# Designing a minibinder against a Corynebacterium death-on-curing toxin

The target is a death-on-curing family toxin from a type II toxin-antitoxin system of Corynebacterium.

Target sequence: MTGSSPQCLPVDTVIAINKQQTRGRGCLLDYGGLDAALCAPFQEFFGHRRCSSIYEEAAVVLFELATRHPFSDGNKRTAWVVAAVHLNRRGVTVVAEQSEVVELVVDVVCHRISSSDLTLWFVNHSSRL

Starting binder sequence: MASAAEALVRIFRSLFPDEDSSLVDALADFLRKREAAGESLEEIADSFVLFIFENVESISIDTIHRVFQALNRFVREMERRRRRR

Folding the sequences together gives this model.
């Protein structure tokens, strides 16, 4: 079956996430940036996928959304929810306390965590169904 | 056998028992239209998620987790039913 967009989630779903998370205040400022962020985990070079696991895919989309800032508000929270939902759609659940999540996302925005360490964080805080 | 729309409406009621019947009816209509249009199980599940984020006020991370746990079980059950015949 073809047909899947090479994106973590449909663009409309991510816009709805942002609206819900910001109680209607957020709006999309940069469609191209959002689209690029959602496609980024599925990039390939010479037949080699950028990401080797679903955890790396979640890490990449979190970084891309948090740093590209495609929304007027709620970019950090939206980025987290998108990454978590991506894993959930793949049958994996993220279990972490809210304070841990806030600290993680601050580390991402402040460039204090590498992509590989973020991937490992997802591995260590996820469980299968 | 129960349709995907009917099963997902029951899941919604279980996850959001305090939502009023008008929202539940809107969900049912939304999903039935997509099912009648021939959407795949995956597409209908995506539509369910979209509806929740568009219409349910304030959702915690734990609630998002429960939504996807229920969806993952639903999809696995529907796939099993196809195999059993």
């Amino acid at each position: 079956m073809t047909g899947s967009s090479p994106q973590c989630l449909p663009v409309d779903t991510v816009i709805a996430i942002n609206k819900q998370q910001t109680r209607g205040r957020g709006c999309l400022l940069d469609y191209g940036g959002l689209d690029a962020a959602l496609c980024a985990p599925f990039q390939e070079f010479f037949g080699h996928r950028r990401c080797s696991s679903i955890y790396e895919e979640a890490a990449v989309v979190l970084f891309e959304l948090a740093t590209r800032h495609p929304f007027s508000d709620g970019n950090k929270r939206t980025a987290w929810v998108v990454a978590a939902v991506h894993l959930n759609r793949r049958g994996v659940t993220v279990v972490a306390e809210q304070s841990e999540v806030v600290e993680l996302v601050v580390d991402v925005v402040c460039h204090r965590i590498s992509s590989s360490d973020l991937t490992l964080w997802f591995v260590n805080h996820s469980s299968r169904l | 056998m129960a349709s995907a729309a009917e099963a997902l409406v029951r899941i919604f009621r279980s996850l959001f028992p305090d939502e009023d019947s008008s929202l539940v009816d809107a969900l049912a209509d939304f999903l039935r239209k997509r099912e009648a249009a021939g959407e795949s199980l995956e597409e209908i599940a995506d539509s369910f998620v979209l509806f929740i984020f568009e219409n349910v006020e304030s959702i915690s991370i734990d609630t998002i987790h429960r939504v996807f746990q229920a969806l993952n079980r639903f999809v696995r059950e529907m796939e099993r039913r196809r195999r059993r015949r």

None of these binders has been made or tested; all structures and binding outcomes are computed.

## 1. Phe68→Leu

The Phe68→Leu variant brings no predicted gain or loss. Phe68, on binder helix 4, rests against the target's Val85, Asn88 and Arg89. Leucine trades Arg89 for the target's Ala84 and hydrogen-bonds to Asn88 through its backbone. Either hydrophobic side chain seems to serve, and the starting design remains the incumbent.

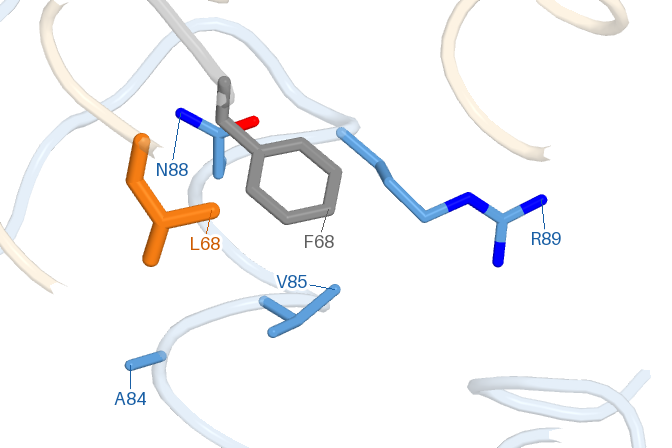
Phe68→Leu, with the old side chain gray, the new one orange, and target residues Ala84, Val85, Asn88 and Arg89 blue. In every panel, a dashed line is a polar contact in that particular model; the discussion ignores those that don't recur across predictions.

## 2. Leu50→Tyr/Phe53→Tyr

The Leu50→Tyr/Phe53→Tyr variant gains predicted affinity and becomes the incumbent. On binder helix 3, Leu50 only grazes the target, whereas Tyr50 lies against its Asp12 and Ala16. Tyr53 keeps phenylalanine's contacts with the target's Ala16, Ile17 and Gln20, while binder Ile64 and Asn72 lose contacts. The larger ring's reach at position 50 may explain the gain, but neither mutation can be credited alone.

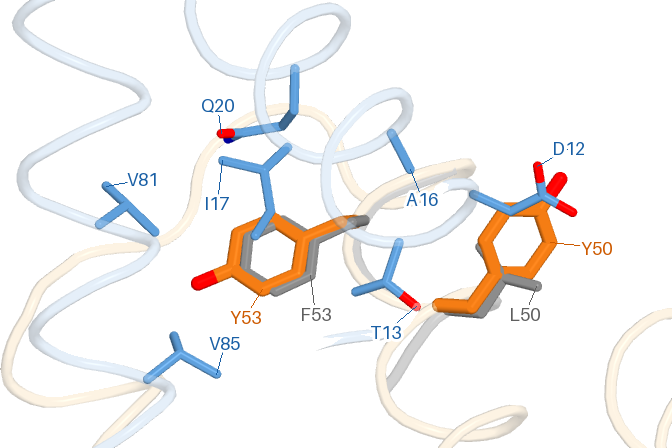
Leu50→Tyr/Phe53→Tyr with target residues including Asp12, Ala16, Ile17 and Gln20.

## 3. Asp46→Trp

Asp46→Trp is a predicted regression from the incumbent. Asp46, on binder helix 3, touches the target's Pro10 and forms a salt bridge with its Arg89. The candidate cannot be placed reliably, but a bulky, neutral tryptophan cannot supply that charge pairing, which may account for the loss.

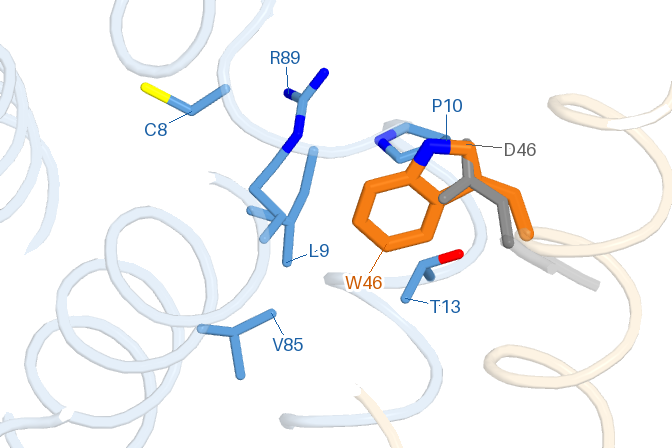
Asp46→Trp with target residues including Pro10, Thr13, Val85 and Arg89.

## 4. Glu54→Ile/Gln69→Asn

The predicted effect of Glu54→Ile/Gln69→Asn on binding is a large reduction. Binder Glu54, on helix 3, only brushes the target's Ala16, and Gln69, on helix 4, only brushes the target's Leu129. The candidate's placement is uncertain, and such marginal contacts do not explain the loss.

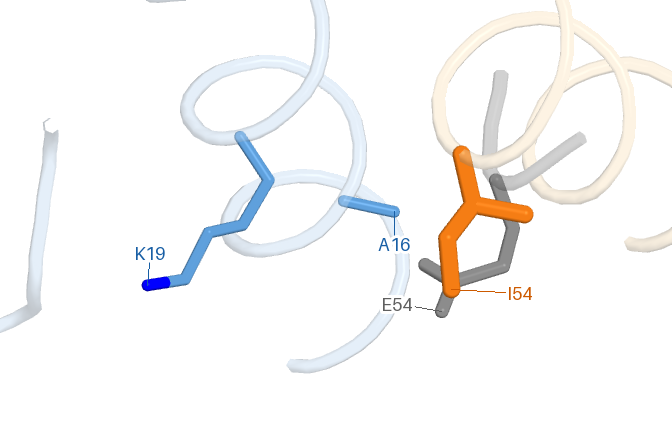
Glu54→Ile with target residues Ala16 and Lys19.

## 5. Asp46→Glu

The Asp46→Glu variant is dropped, as it is predicted to bind far worse. No dependable binding geometry emerges. Glutamate keeps the negative charge but adds a methylene group, so the fit beside the target's Pro10 and Arg89 probably depends on length as well as charge.

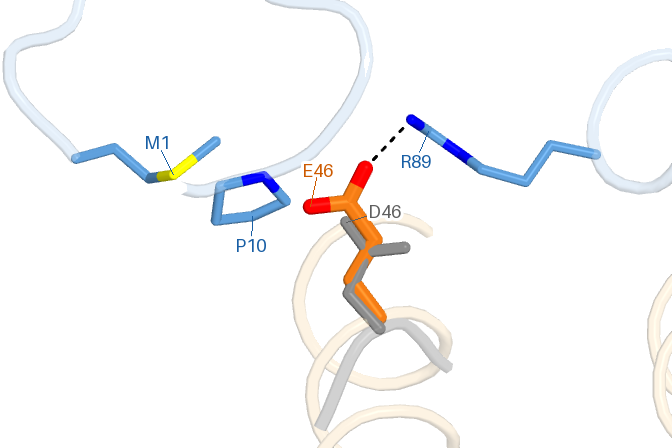
Asp46→Glu with target residues Met1, Pro10 and Arg89.

## 6. Phe68→Lys

The Phe68→Lys variant loses a great deal of predicted affinity. Its contacts cannot be assigned with confidence. Lysine would bring a positive charge to where the ring meets the target's nonpolar Val85 and positive Arg89. Since leucine is tolerated in the starting design, this position seems to need hydrophobicity more than aromaticity.

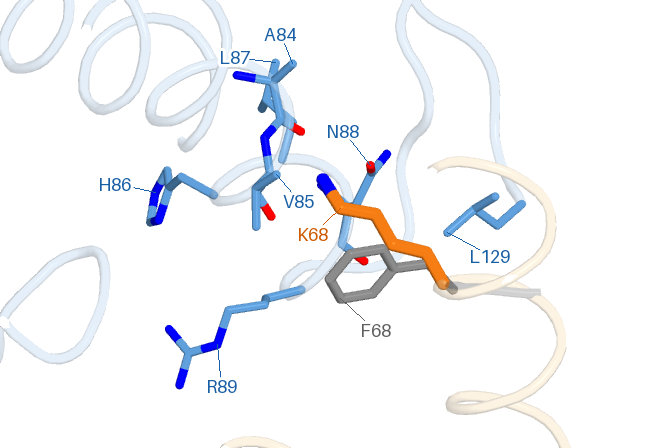
Phe68→Lys laid onto the earlier design's pose, with target residues including Val85, Asn88 and Arg89.

## 7. His65→Gln

His65→Gln is a predicted improvement on the incumbent and is carried forward. His65, on binder helix 4, sits against the target's Thr93 and Leu129. Glutamine gives up Leu129 but stays against Thr93, a strand residue, and hydrogen-bonds to it. Its flexible amide may meet the threonine more easily than a rigid ring does. Elsewhere, a backbone hydrogen bond to the target's Gln20 passes from binder Glu57 to Val56.

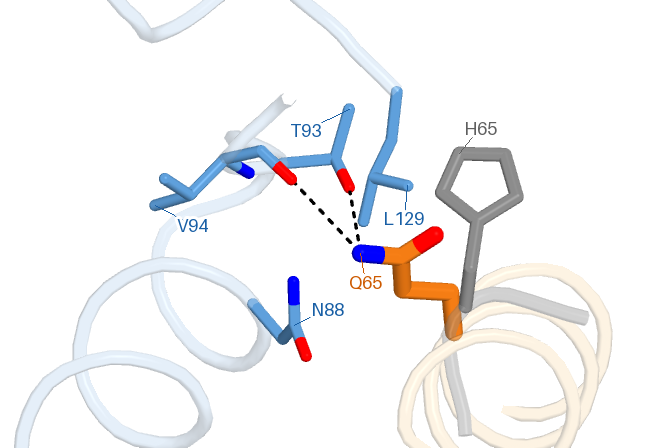
His65→Gln with target residues Asn88, Thr93, Val94 and Leu129.

## 8. Ile59→Val

The computed effect of Ile59→Val on binding is a large improvement, making this candidate the incumbent. Both side chains rest on the target's Gln20 from a binder loop, but Val59 also hydrogen-bonds to it through the backbone. Being a carbon smaller may let the loop settle more favorably. Binder Ile61 and Gln65 gain contact with the target's Val81 and Leu129, respectively, while binder Tyr53 loses its packing against Gln20.

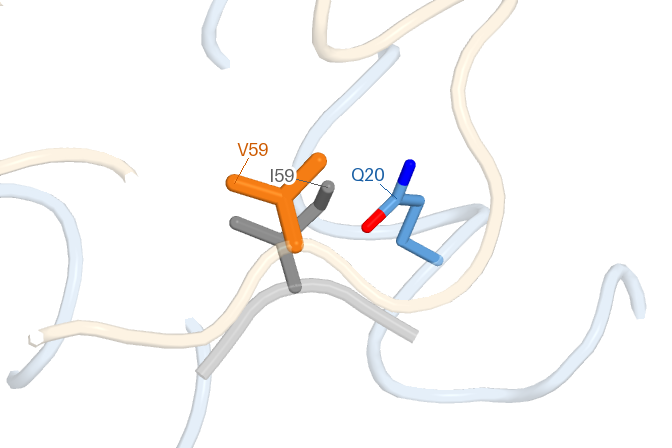
Ile59→Val with target residue Gln20.

## 9. Glu54→Tyr/Ile61→Met

The Glu54→Tyr/Ile61→Met variant is predicted to bind worse and is set aside. Tyr54 meets the target's Ala16 more fully than glutamate does, and Met61, on binder helix 4, keeps isoleucine's contact with the target's Val81. These contacts explain neither the decline nor which mutation causes it.

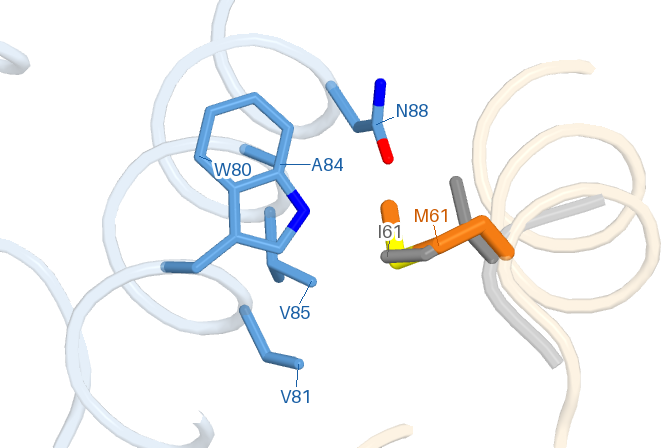
Ile61→Met with target residues including Trp80, Val81 and Ala84.

## 10. Tyr50→Met/Glu57→Thr

The Tyr50→Met/Glu57→Thr variant suffers a large loss of predicted affinity. Met50 still reaches the target's Asp12 but exchanges Ala16 for Thr13. Binder loop position 57 only skims the target's Gln20 before and after. Losing the broad ring at position 50 is a plausible cause, though threonine could also alter the loop.

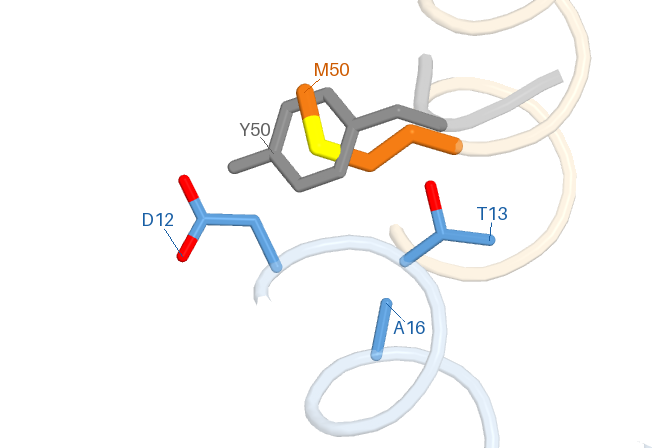
Tyr50→Met with target residues Asp12, Thr13 and Ala16.

## 11. Glu54→Arg

Glu54→Arg shows essentially no change from the incumbent in predicted binding and is not kept. Both side chains make only glancing contact with the target's Ala16. Tolerance of a charge reversal suggests that this binder position contributes little electrostatically.

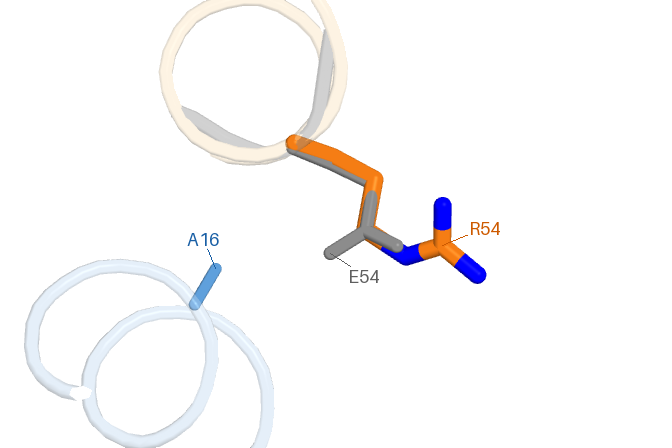
Glu54→Arg with target residue Ala16.

## 12. Tyr53→Lys

The modelled effect of Tyr53→Lys on binding is a steep reduction. Binder Tyr53 covers the target's Ala16 and Ile17, and its backbone hydrogen-bonds to the target's Gln20. The candidate has no trustworthy placement, but a charged, flexible chain is probably a poor cover for that nonpolar patch.

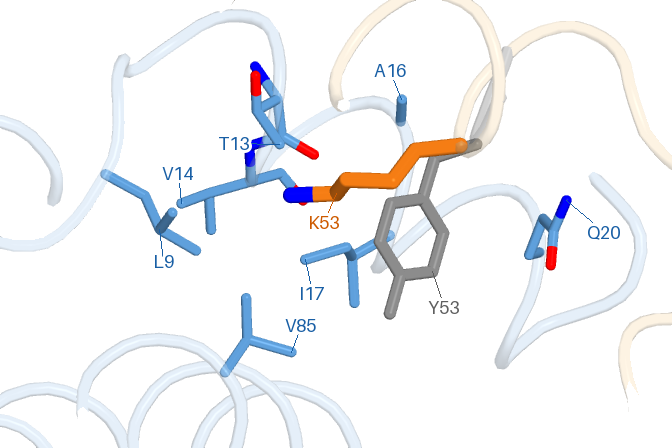
Tyr53→Lys laid onto the earlier design's pose, with target residues including Ala16, Ile17 and Gln20.

## 13. Ala28→Ser

The Ala28→Ser variant offers no expected gain or loss, so the incumbent stands. Neither residue at this site on binder helix 2 makes lasting contact with the target, which presumably leaves the added hydroxyl nothing to contribute.

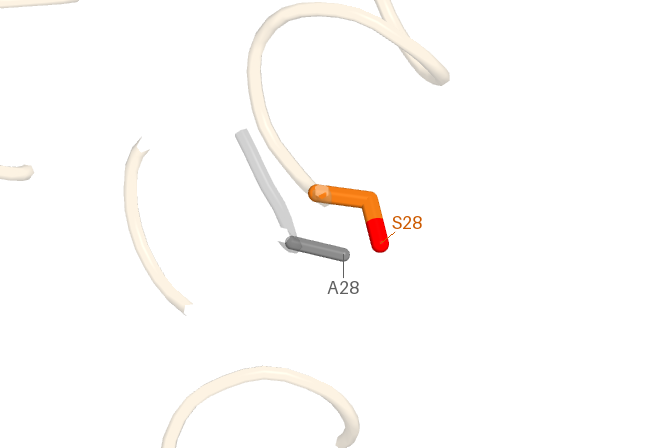
Ala28→Ser, with no target residue near enough to draw.

## 14. Tyr50→His/Gln69→Trp

The Tyr50→His/Gln69→Trp variant loses predicted affinity. His50 keeps contact with the target's Asp12 and hydrogen-bonds to its Thr13 but leaves Ala16, while Trp69 turns a faint contact with the target's Leu129 into a fuller one. However, binder Tyr53 and Val59 lose their backbone hydrogen bonds to the target's Gln20, and binder Gln65 loses its bond to the target's Thr93. The local gains seem to be outweighed elsewhere, and either mutation could be responsible.

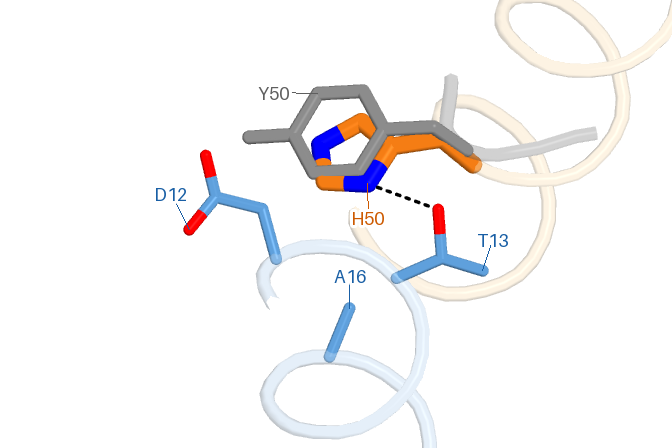
Tyr50→His with target residues Asp12, Thr13 and Ala16.

## 15. Ile61→Leu

Ile61→Leu improves on the incumbent's predicted binding and is carried forward. The binder side chain shifts from the target's Val81 to its Trp80 and Ala84. Leucine matches isoleucine in size but branches farther from the backbone, so the gain likely reflects a better shape for this hydrophobic surface.

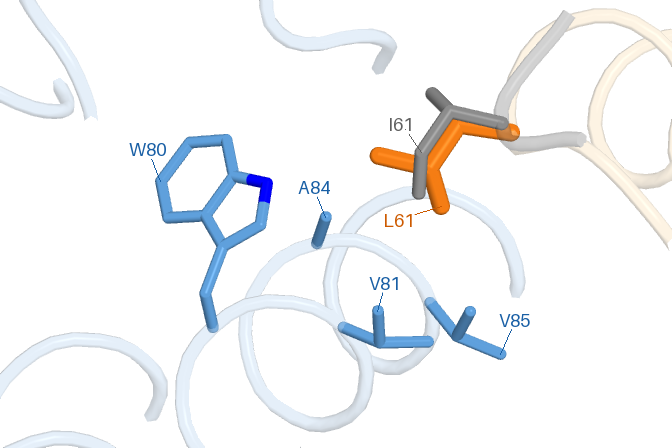
Ile61→Leu with target residues Trp80, Val81, Ala84 and Val85.

## 16. Ser3→Gly

The predicted effect of Ser3→Gly on binding is neutral, and serine stays. This position on binder helix 1 has no persistent target contact with either residue, consistent with the side chain being dispensable.

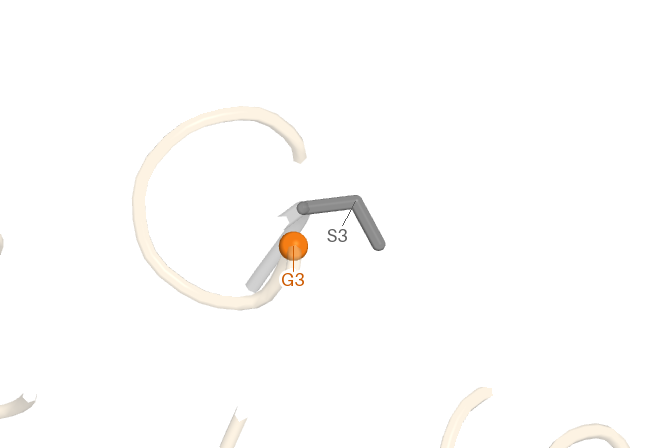
Ser3→Gly, with no target residue close enough to show.

## 17. Ser58→Gly

The Ser58→Gly variant is predicted to bind about as well as the incumbent and is not adopted. This binder loop position hardly reaches the target's Gln20 in either form. Binder Gln65 loses its packing against the target's Thr93, at no evident cost.

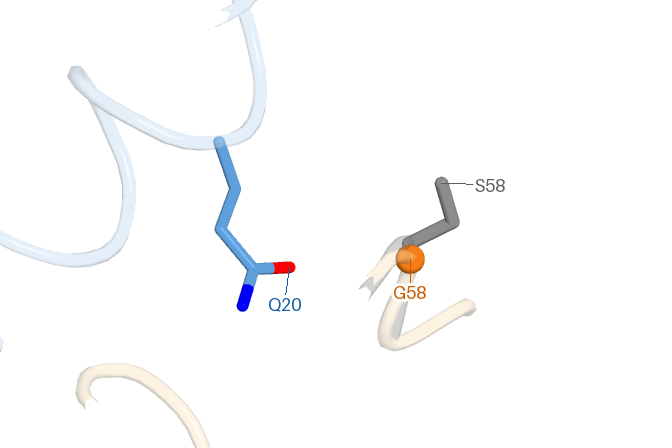
Ser58→Gly with target residue Gln20.

## What this target wants from a binder

The best design carries Leu50→Tyr/Phe53→Tyr/Ile59→Val/Ile61→Leu/His65→Gln. It is predicted to bind far better than the start, with a confidently modelled interface.

Final binder sequence: MASAAEALVRIFRSLFPDEDSSLVDALADFLRKREAAGESLEEIADSFVYFIYENVESVSLDTIQRVFQALNRFVREMERRRRRR

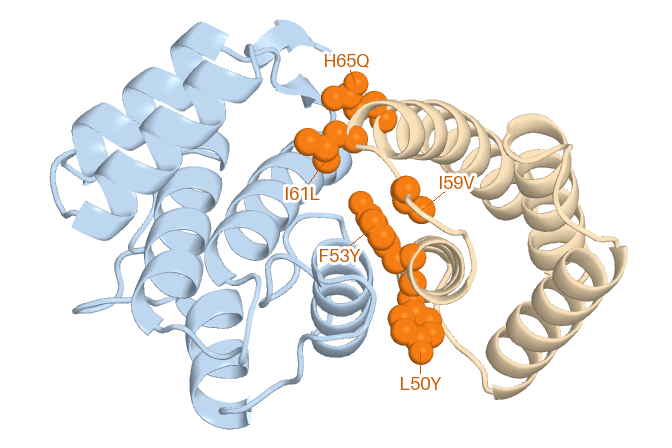
The final complex, with the target pale blue, the binder pale orange and side chains that differ from the start as orange spheres.

On binder helix 3, the predictions favor a short acidic Asp46 paired with the target's Arg89, and aromatic Tyr50 and Tyr53 against its Asp12 and Ile17, although the tyrosines' benefit is seen only jointly. In the following loop they favor a compact Val59, whose backbone joins those of binder Tyr53 and Val56 in hydrogen-bonding to the target's Gln20. On helix 4 they favor Leu61 against the target's Trp80 and Ala84, a polar Gln65 bonded to its Thr93, and a hydrophobic residue such as Phe68 over its Val85.

The predictions disfavor lysine at binder positions 53 and 68, and a longer or bulkier residue at 46, even one of the same charge. Candidates that replace Tyr50 or Gln69 also fare worse, though each carries a second mutation. The single mutations at binder positions 3, 28, 54 and 58 make little predicted difference, whereas modest changes in shape or hydrogen bonding at 59, 61 and 65 each improve modelled binding.